# Designing a nanobody against RsfS

The target is the ribosomal silencing factor RsfS from Deferribacterales. Its binding site spans several strands and their neighboring loops and helices, mixing aromatic and aliphatic side chains with acidic and polar ones.

Target sequence: MAEDTLLKDIVQFLDDKKAEHIEIYKIAEKSSLADYLVIATANSNTHANSLADFILHELKGKKIEPQGLDGYRVSKWICIDFGYILLNIMCEDERNYYNLESIWGGCTKIDASQFIEAPQKQN

Starting nanobody: EVQLQESGGGLVQAGGSLRLSCAASGSIAGYLTVGWYRQAPGKQREVVAVIVGSLQIIYVDSVKGRFTISRDNAKNTVYLQMNSLKPEDTAVYYCNVRNSTDDPTDEWGKGTLVTVSS

Predicted complex (target, then binder):
């Protein structure tokens, strides 16, 4: 319940602020780093930091603080540790350079679209 | 700007261990990533292990459980402990740091050869 809520919030916040290519890997079976690894693409360093700012602010309002934060304000790759969720916000060139999807591709992937509410879309 | 020098390579029998060191000429604390890469003859360079900030360590699947990366910022040194070595681990091992800023820069060491015999 709480696990699903935080993951949903993070993914929704990323989508609300126009992050692209949001991937979720269930990594608990293969790593002690976290239960979930989330990767999202930002279009610039400024955009990456704006995503991080928004997510940190919104979750602080819910009394959720990060346990760790790397690359914030200076990097094209920002890592935020929310305990059982490790969030990676990366500019496209850094994401391609490290190709984290190939490293974690053996883990179960969760479809991020199931967490994204599409307002204005009634189809 | 920062210069990197690897050491600790050599010839070892399969099942053996080696510890690689990468000494930096200055502080490496400002780089987001510090890592080890390897290149076998006739192959492309590949990631072996990368420390990302203070939160994340990445290993290629073939070395998970056998290799351990670590760093000592006070000594400006990065280590790769390699256990249970296999002939497939034979390669030149390179140390790298990368700042991942708006104008990203890499610094690479010259490499150290590791040969694992059967």
């Amino acid at each position: 319940m709480a696990e699903d809520t935080l993951l949903k919030d993070i993914v929704q916040f990323l989508d609300d602020k126009k992050a692209e290519h949001i991937e979720i890997y269930k990594i608990a079976e293969k790593s002690s780093l976290a239960d979930y690894l989330v990767i999202a693409t930002a279009n610039s360093n400024t955009h990456a930091n704006s995503l991080a700012d928004f997510i940190l602010h919104e979750l602080k309002g819910k009394k959720i603080e990060p346990q760790g934060l790397d690359g914030y304000r200076v990097s094209k790759w920002i890592c935020i540790d929310f305990g059982y969720i490790l969030l990676n916000i990366m500019c496209e060139d850094e994401r391609n350079y490290y190709n984290l999807e190939s490293i974690w591709g053996g883990c179960t992937k969760i479809d991020a679209s199931q967490f994204i509410e599409a307002p204005q879309k009634q189809n | 700007e920062v210069q990197l020098q690897e050491s600790g390579g050599g010839l070892v029998q399969a099942g053996g261990s080696l510890r690689l060191s990468c000494a930096a000429s200055g502080s490496i604390a400002g780089y987001l990533t510090v890592g080890w890469y390897r290149q076998a003859p006739g192959k492309q360079r590949e990631v072996v292990a990368v420390i990302v900030g203070s939160l994340q360590i990445i290993y290629v699947d073939s070395v998970k459980g056998r290799f351990t990366i670590s760093r000592d910022n006070a000594k400006n040194t990065v280590y790769l402990q390699m256990n249970s070595l296999k002939p497939e681990d034979t390669a030149v091992y390179y140390c790298n740091v990368r700042n991942s800023t708006d104008d990203p820069t890499d610094e690479w060491g010259k490499g150290t050869l590791v040969t694992v015999s059967s």

All structures and binding outcomes here are computed predictions, and none comes from an assay. Residues are numbered sequentially along each chain, without an antibody numbering scheme. Every substitution is made in the nanobody, and each design is compared with the template, the best design so far.

## 1. Q56W

What happens to binding if we go with Q56W?

Prediction: It gets weaker.

In CDR2, Q56 rests against the target's L86 and hydrogen-bonds to its N88. Tryptophan is much bulkier and may not suit this partly polar spot, but the model finds no reliable pose to show why. The template stays.

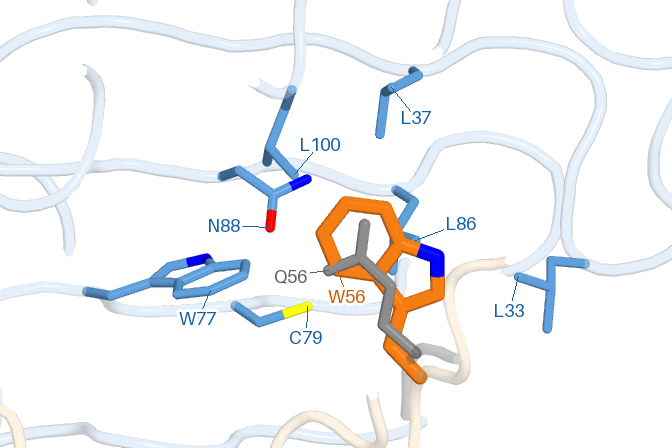
Q56W near target L86 and N88, with the old side chain gray, the new one orange and target residues blue. In every panel, a dashed line is a polar contact in that particular model; the description keeps to bonds found in a majority of the models.

## 2. L55I, S100D, D102E

Does a design with L55I, S100D and D102E bind less or more avidly than the template?

Prediction: About equally avidly.

In CDR2, I55 keeps leucine's contacts. In CDR3, D100 gains a hydrogen bond to target Y98 but replaces serine's bond to target E94 with a close approach of like charges. E102 still touches target N45, without a hydrogen bond. Gains and losses may cancel, and nothing is carried forward.

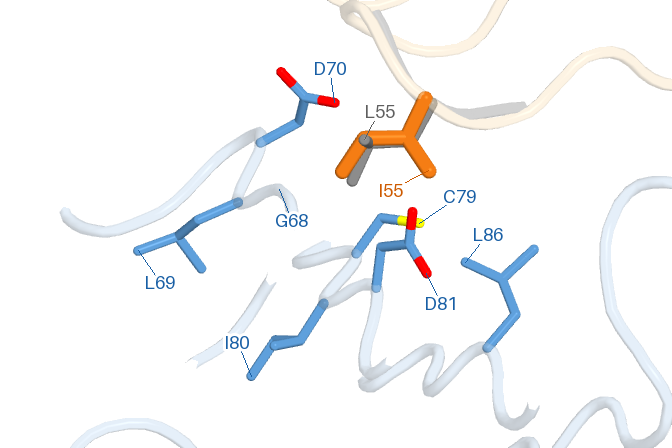
L55I beside target G68, L69, D70, C79 and D81.

## 3. S100N

Suppose we can only afford designs that improve binding. Does S100N qualify?

Prediction: It doesn't; binding is flat.

Asparagine preserves serine's hydrogen bonds to target S75, K76 and E94, and its amide also reaches target Y98. However, the binder's D102 loses its bond to target N45, perhaps offsetting the gain. We keep the template.

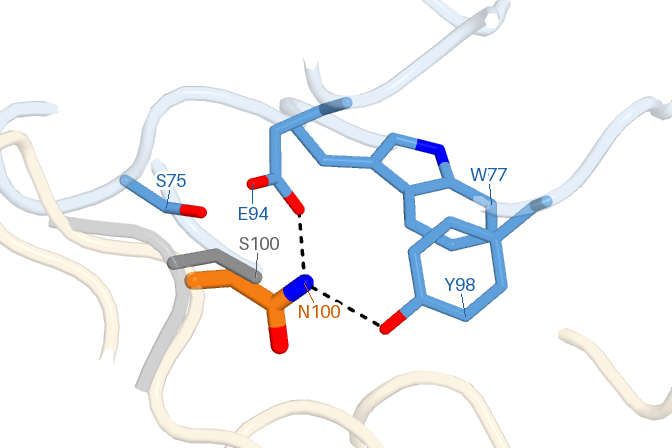
S100N with target S75, E94 and Y98.

## 4. D106K

What does D106K do to binding?

Prediction: It weakens it.

D106 in CDR3 accepts a hydrogen bond from target Y97. Lysine cannot play that role and finds no stable partner. Although new contacts form elsewhere, the binder's S100 loses its bonds to target S75, K76 and E94, suggesting that the acid helps position the loop. D106 stays.

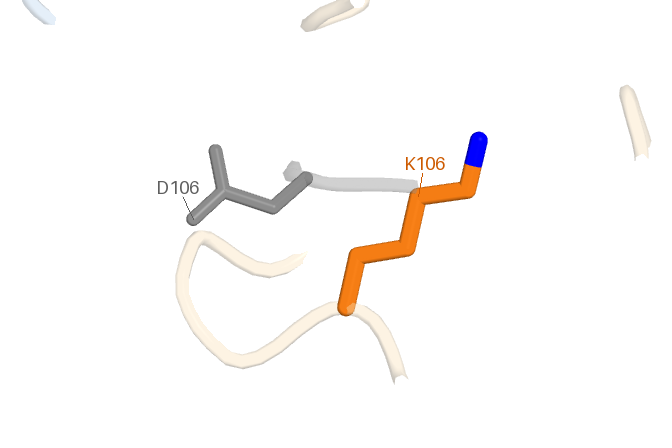
D106K, with the old binder laid onto the new pose and no target residue close enough to draw.

## 5. D102E, D106E

With D102E and D106E together, is the target bound less or more avidly?

Prediction: More avidly.

Both CDR3 acids grow by one carbon. E106 keeps the hydrogen bond to target Y97 and now also lies against that residue. E102 gives up aspartate's bond to target N45 and only grazes the surface. The extra reach at 106 is a plausible explanation, but neither substitution is isolated. This design becomes the template.

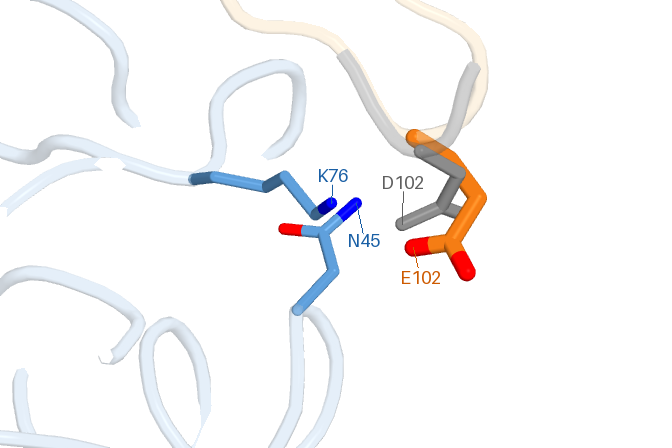
D102E near target N45 and K76.

## 6. L55I

If only better binders earn a place, does L55I alone earn one?

Prediction: It does; binding goes up.

Isoleucine covers the same target patch as leucine: G68, L69, D70, C79 and D81. The backbone hydrogen bond to D70 is absent from this model, though it reappears in later ones. The contacts do not explain the gain. I55 joins the template.

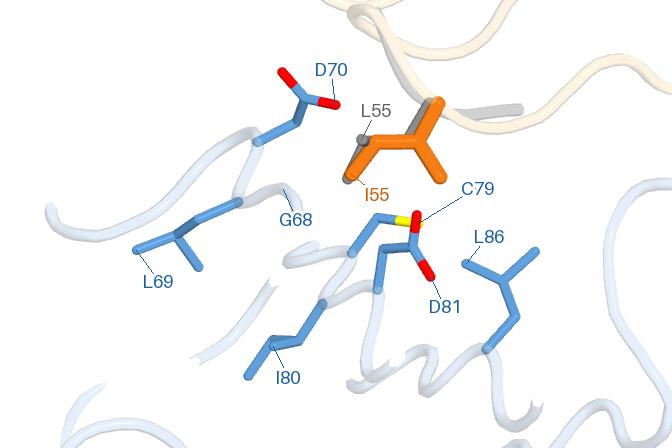
L55I against target G68, L69, D70, C79 and D81.

## 7. R98Q, P104L

What happens if we combine R98Q and P104L?

Prediction: Binding gets much weaker.

In CDR3, R98 forms a salt bridge with target E94 and leans on target Y97 and Y98, while the binder's P104 hardly reaches E94. Glutamine removes the charge, and replacing proline may loosen the loop. With no dependable pose, we cannot divide the blame. Both are discarded.

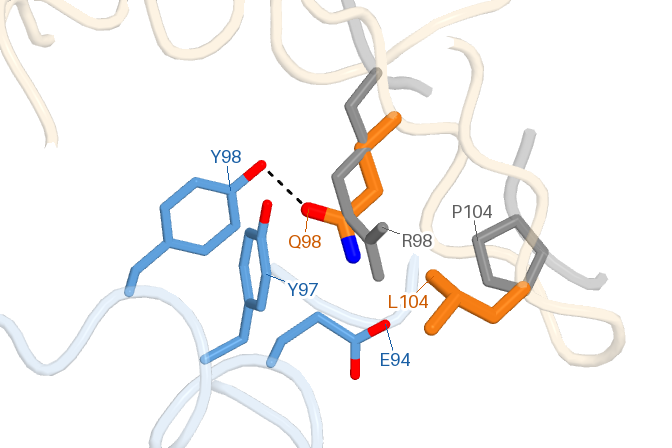
R98Q and P104L near target E94, Y97 and Y98.

## 8. L32Y

Can you tell whether L32Y binds less or more avidly than the template?

Prediction: More avidly.

In CDR1, L32 touches target D70 and W77. Tyrosine extends that contact to target G71 and S75 and hydrogen-bonds to the backbone of W77. A broad ring with a polar tip seems to suit this strand and loop, even though the binder's S100 loses its backbone bond to S75. Y32 is carried forward.

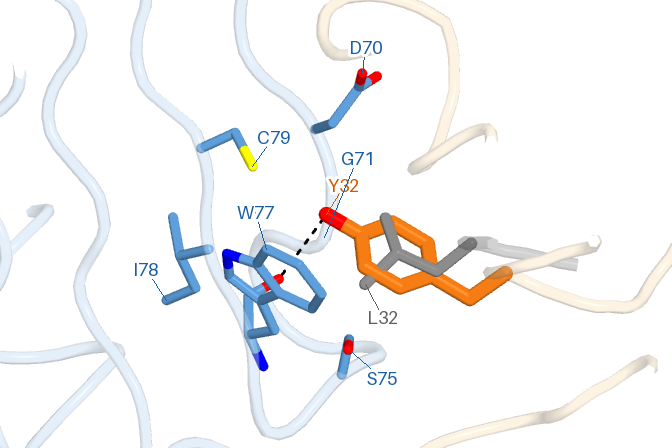
L32Y with target D70, G71, S75 and W77.

## 9. I55L, I58F, E106R

On a budget reserved for improvements, do I55L, I58F and E106R together make the cut?

Prediction: They don't; binding falls sharply.

No trustworthy pose emerges. Leucine has occupied position 55 before, but phenylalanine may crowd the spot where CDR2's I58 meets target I103. Arginine cannot accept the hydrogen bond from target Y97 as E106 does, echoing D106K. These remain suspicions, and the template stands.

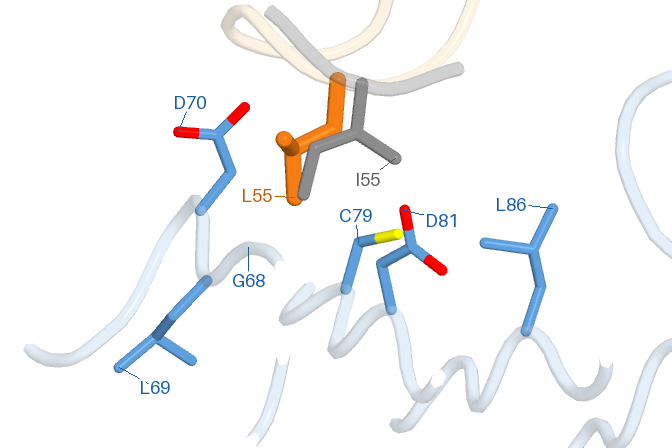
I55L near target G68, L69, D70, C79 and D81.

## 10. S54T, I57T, S100N

How does binding respond to S54T, I57T and S100N together?

Prediction: It improves.

In CDR2, T54 preserves serine's hydrogen bonds to target D70, and T57, like isoleucine, only brushes target L33. N100 restores the backbone bond to target S75 and adds a bond to target Y98. The binder's framework K64 also bonds to the backbone of target I103, while its R98 loses contact with target Y98. Since S100N alone was neutral on an earlier template, we cannot give it sole credit. All three enter the template.

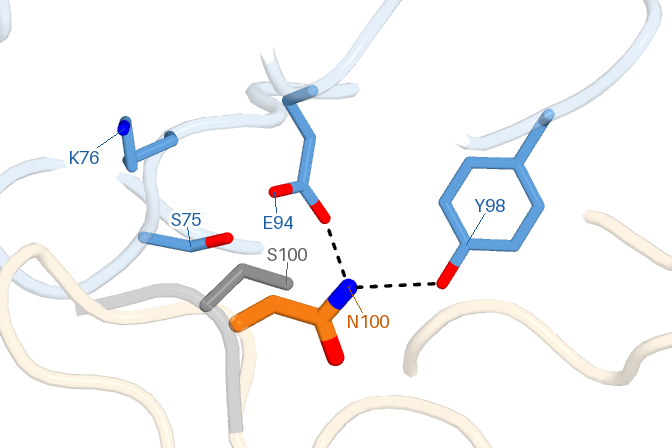
S100N among target S75, K76, E94 and Y98.

## 11. R98Y, N100D

Is a design carrying R98Y and N100D a less or more avid binder?

Prediction: Far less avid.

Tyrosine loses arginine's salt bridge to target E94 and makes only glancing contact. D100 loses asparagine's hydrogen bonds and brings a negative charge near E94, while the binder's E102 leaves target N45. Aspartate at 100 was tolerated in design 2, with R98 present, so losing arginine may be the larger problem. Neither substitution is kept.

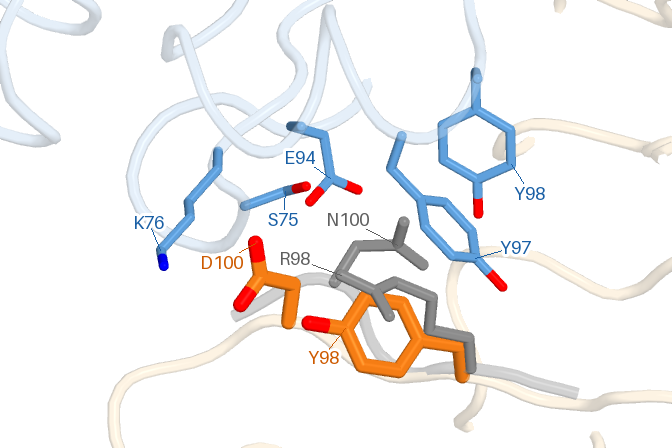
R98Y and N100D with target S75, K76, E94, Y97 and Y98.

## 12. T33I

Would T33I qualify if we paid only for stronger binding?

Prediction: It wouldn't; binding goes down.

T33 in CDR1 hydrogen-bonds to target Y98. Isoleucine nestles against target W77 and Y98 but has no hydroxyl, and the binder's N100 loses its bond to Y98 too. Nonpolar contact apparently cannot replace those bonds, so T33 stays.

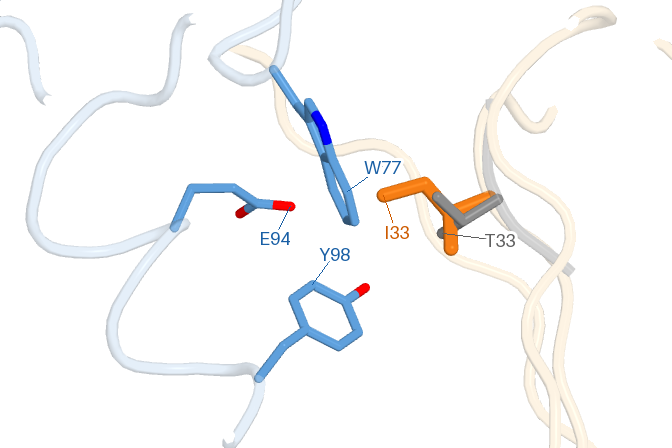
T33I beside target W77, E94 and Y98.

## 13. I55L

What happens if we go back to leucine with I55L alone?

Prediction: Nothing really; binding is roughly unchanged.

Leucine reproduces isoleucine's contacts, including the backbone bond to target D70. The advantage in design 6 therefore may depend on the rest of the binder. The template keeps I55.

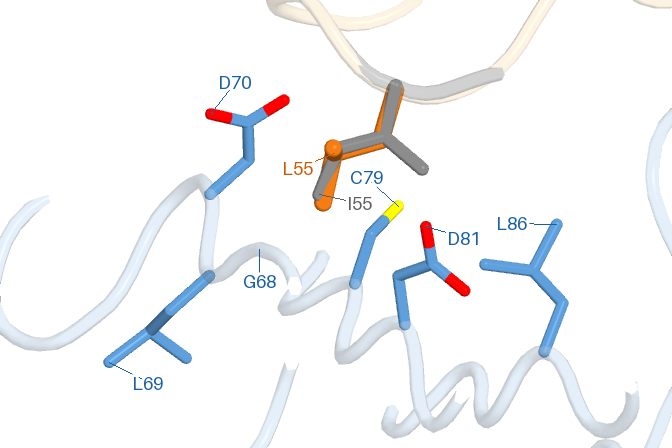
I55L against target G68, L69, D70, C79 and D81.

## 14. Y59V, T101I

Do Y59V and T101I together make binding less or more avid?

Prediction: Less avid.

Old and new side chains alike only skim the target, position 59 in CDR2 near target I103 and position 101 in CDR3 near target V74 and K76. The binder's E102 stops resting against target N45, but the contacts offer little explanation otherwise. The template is unchanged.

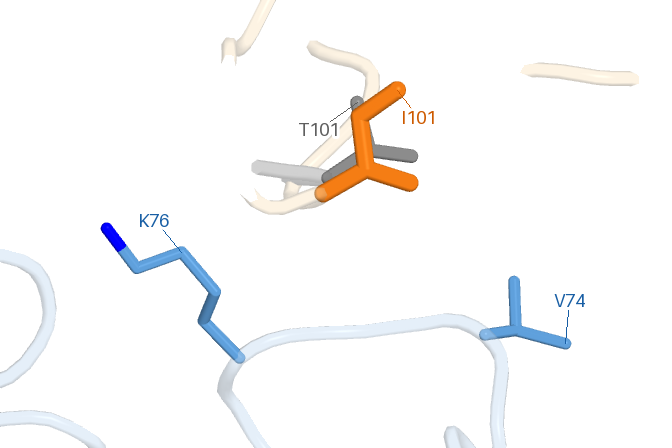
T101I near target V74 and K76.

## 15. Q56W

On the present template, does Q56W qualify as an improvement?

Prediction: It doesn't; binding drops steeply.

Tryptophan spreads across target L33, L37, W77, L86, N88, L100 and W104, but forfeits glutamine's hydrogen bond to N88. The binder's V50 leaves target Y98, and its K64 and E102 lose their hydrogen bonds. The large ring may be displacing the rest of the interface. As in design 1, Q56 stays.

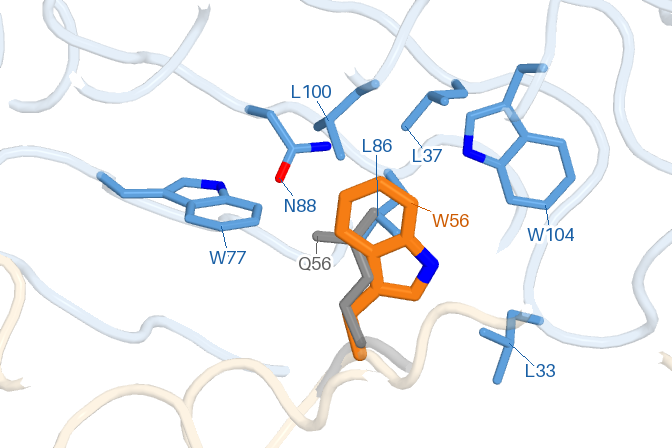
Q56W among target L33, L37, W77, L86, N88, L100 and W104.

## 16. T101P

What becomes of binding with T101P?

Prediction: It weakens.

Proline sits against target V74, which threonine scarcely touches. Next door, however, the binder's N100 loses its hydrogen bonds to target Y98 and, through its backbone, to target S75 and K76. Proline's constrained backbone probably bends the loop away from these partners. T101 stays.

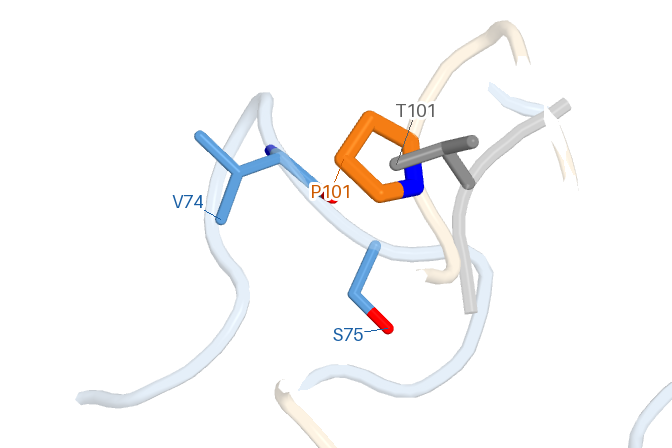
T101P beside target V74 and S75.

## What this target wants

Design 10 is the best overall and is predicted to bind far better than the start. It carries L32Y, S54T, L55I, I57T, S100N, D102E and D106E, and its modelled interface is confident.

Final nanobody: EVQLQESGGGLVQAGGSLRLSCAASGSIAGYYTVGWYRQAPGKQREVVAVIVGTIQTIYVDSVKGRFTISRDNAKNTVYLQMNSLKPEDTAVYYCNVRNNTEDPTEEWGKGTLVTVSS

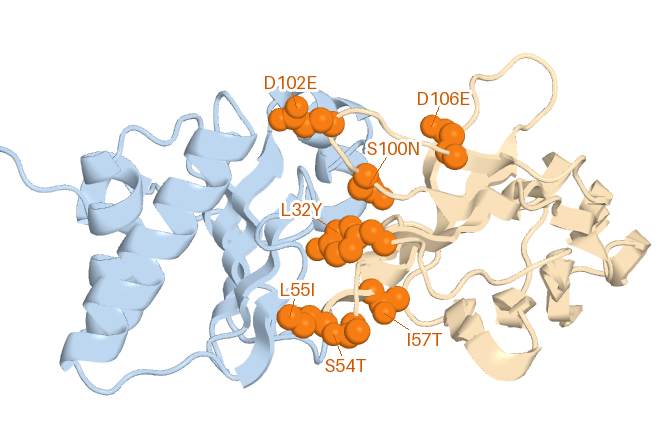
The final complex, with the target pale blue, the binder pale orange and side chains that differ from the start as orange spheres.

In CDR1, the predictions favor tyrosine at 32 against target W77 and its neighboring loop, and threonine at 33 to bond with target Y98. In CDR2, they favor a small hydroxyl side chain at 54 for target D70, isoleucine or leucine at 55, and glutamine at 56 for target N88.

In CDR3, they favor arginine at 98 opposite target E94, asparagine or serine at 100 with its backbone bonded to target K76, and an acid at 106 for target Y97. The best design has glutamate at both 102 and 106, though their contributions are not separated.

The predictions argue against tryptophan at 56, isoleucine at 33, proline at 101 and a positive charge at 106. Both designs replacing R98 also fare much worse, though each carries another substitution. On this surface, added packing tends to be disfavored when it disrupts the surrounding hydrogen bonds.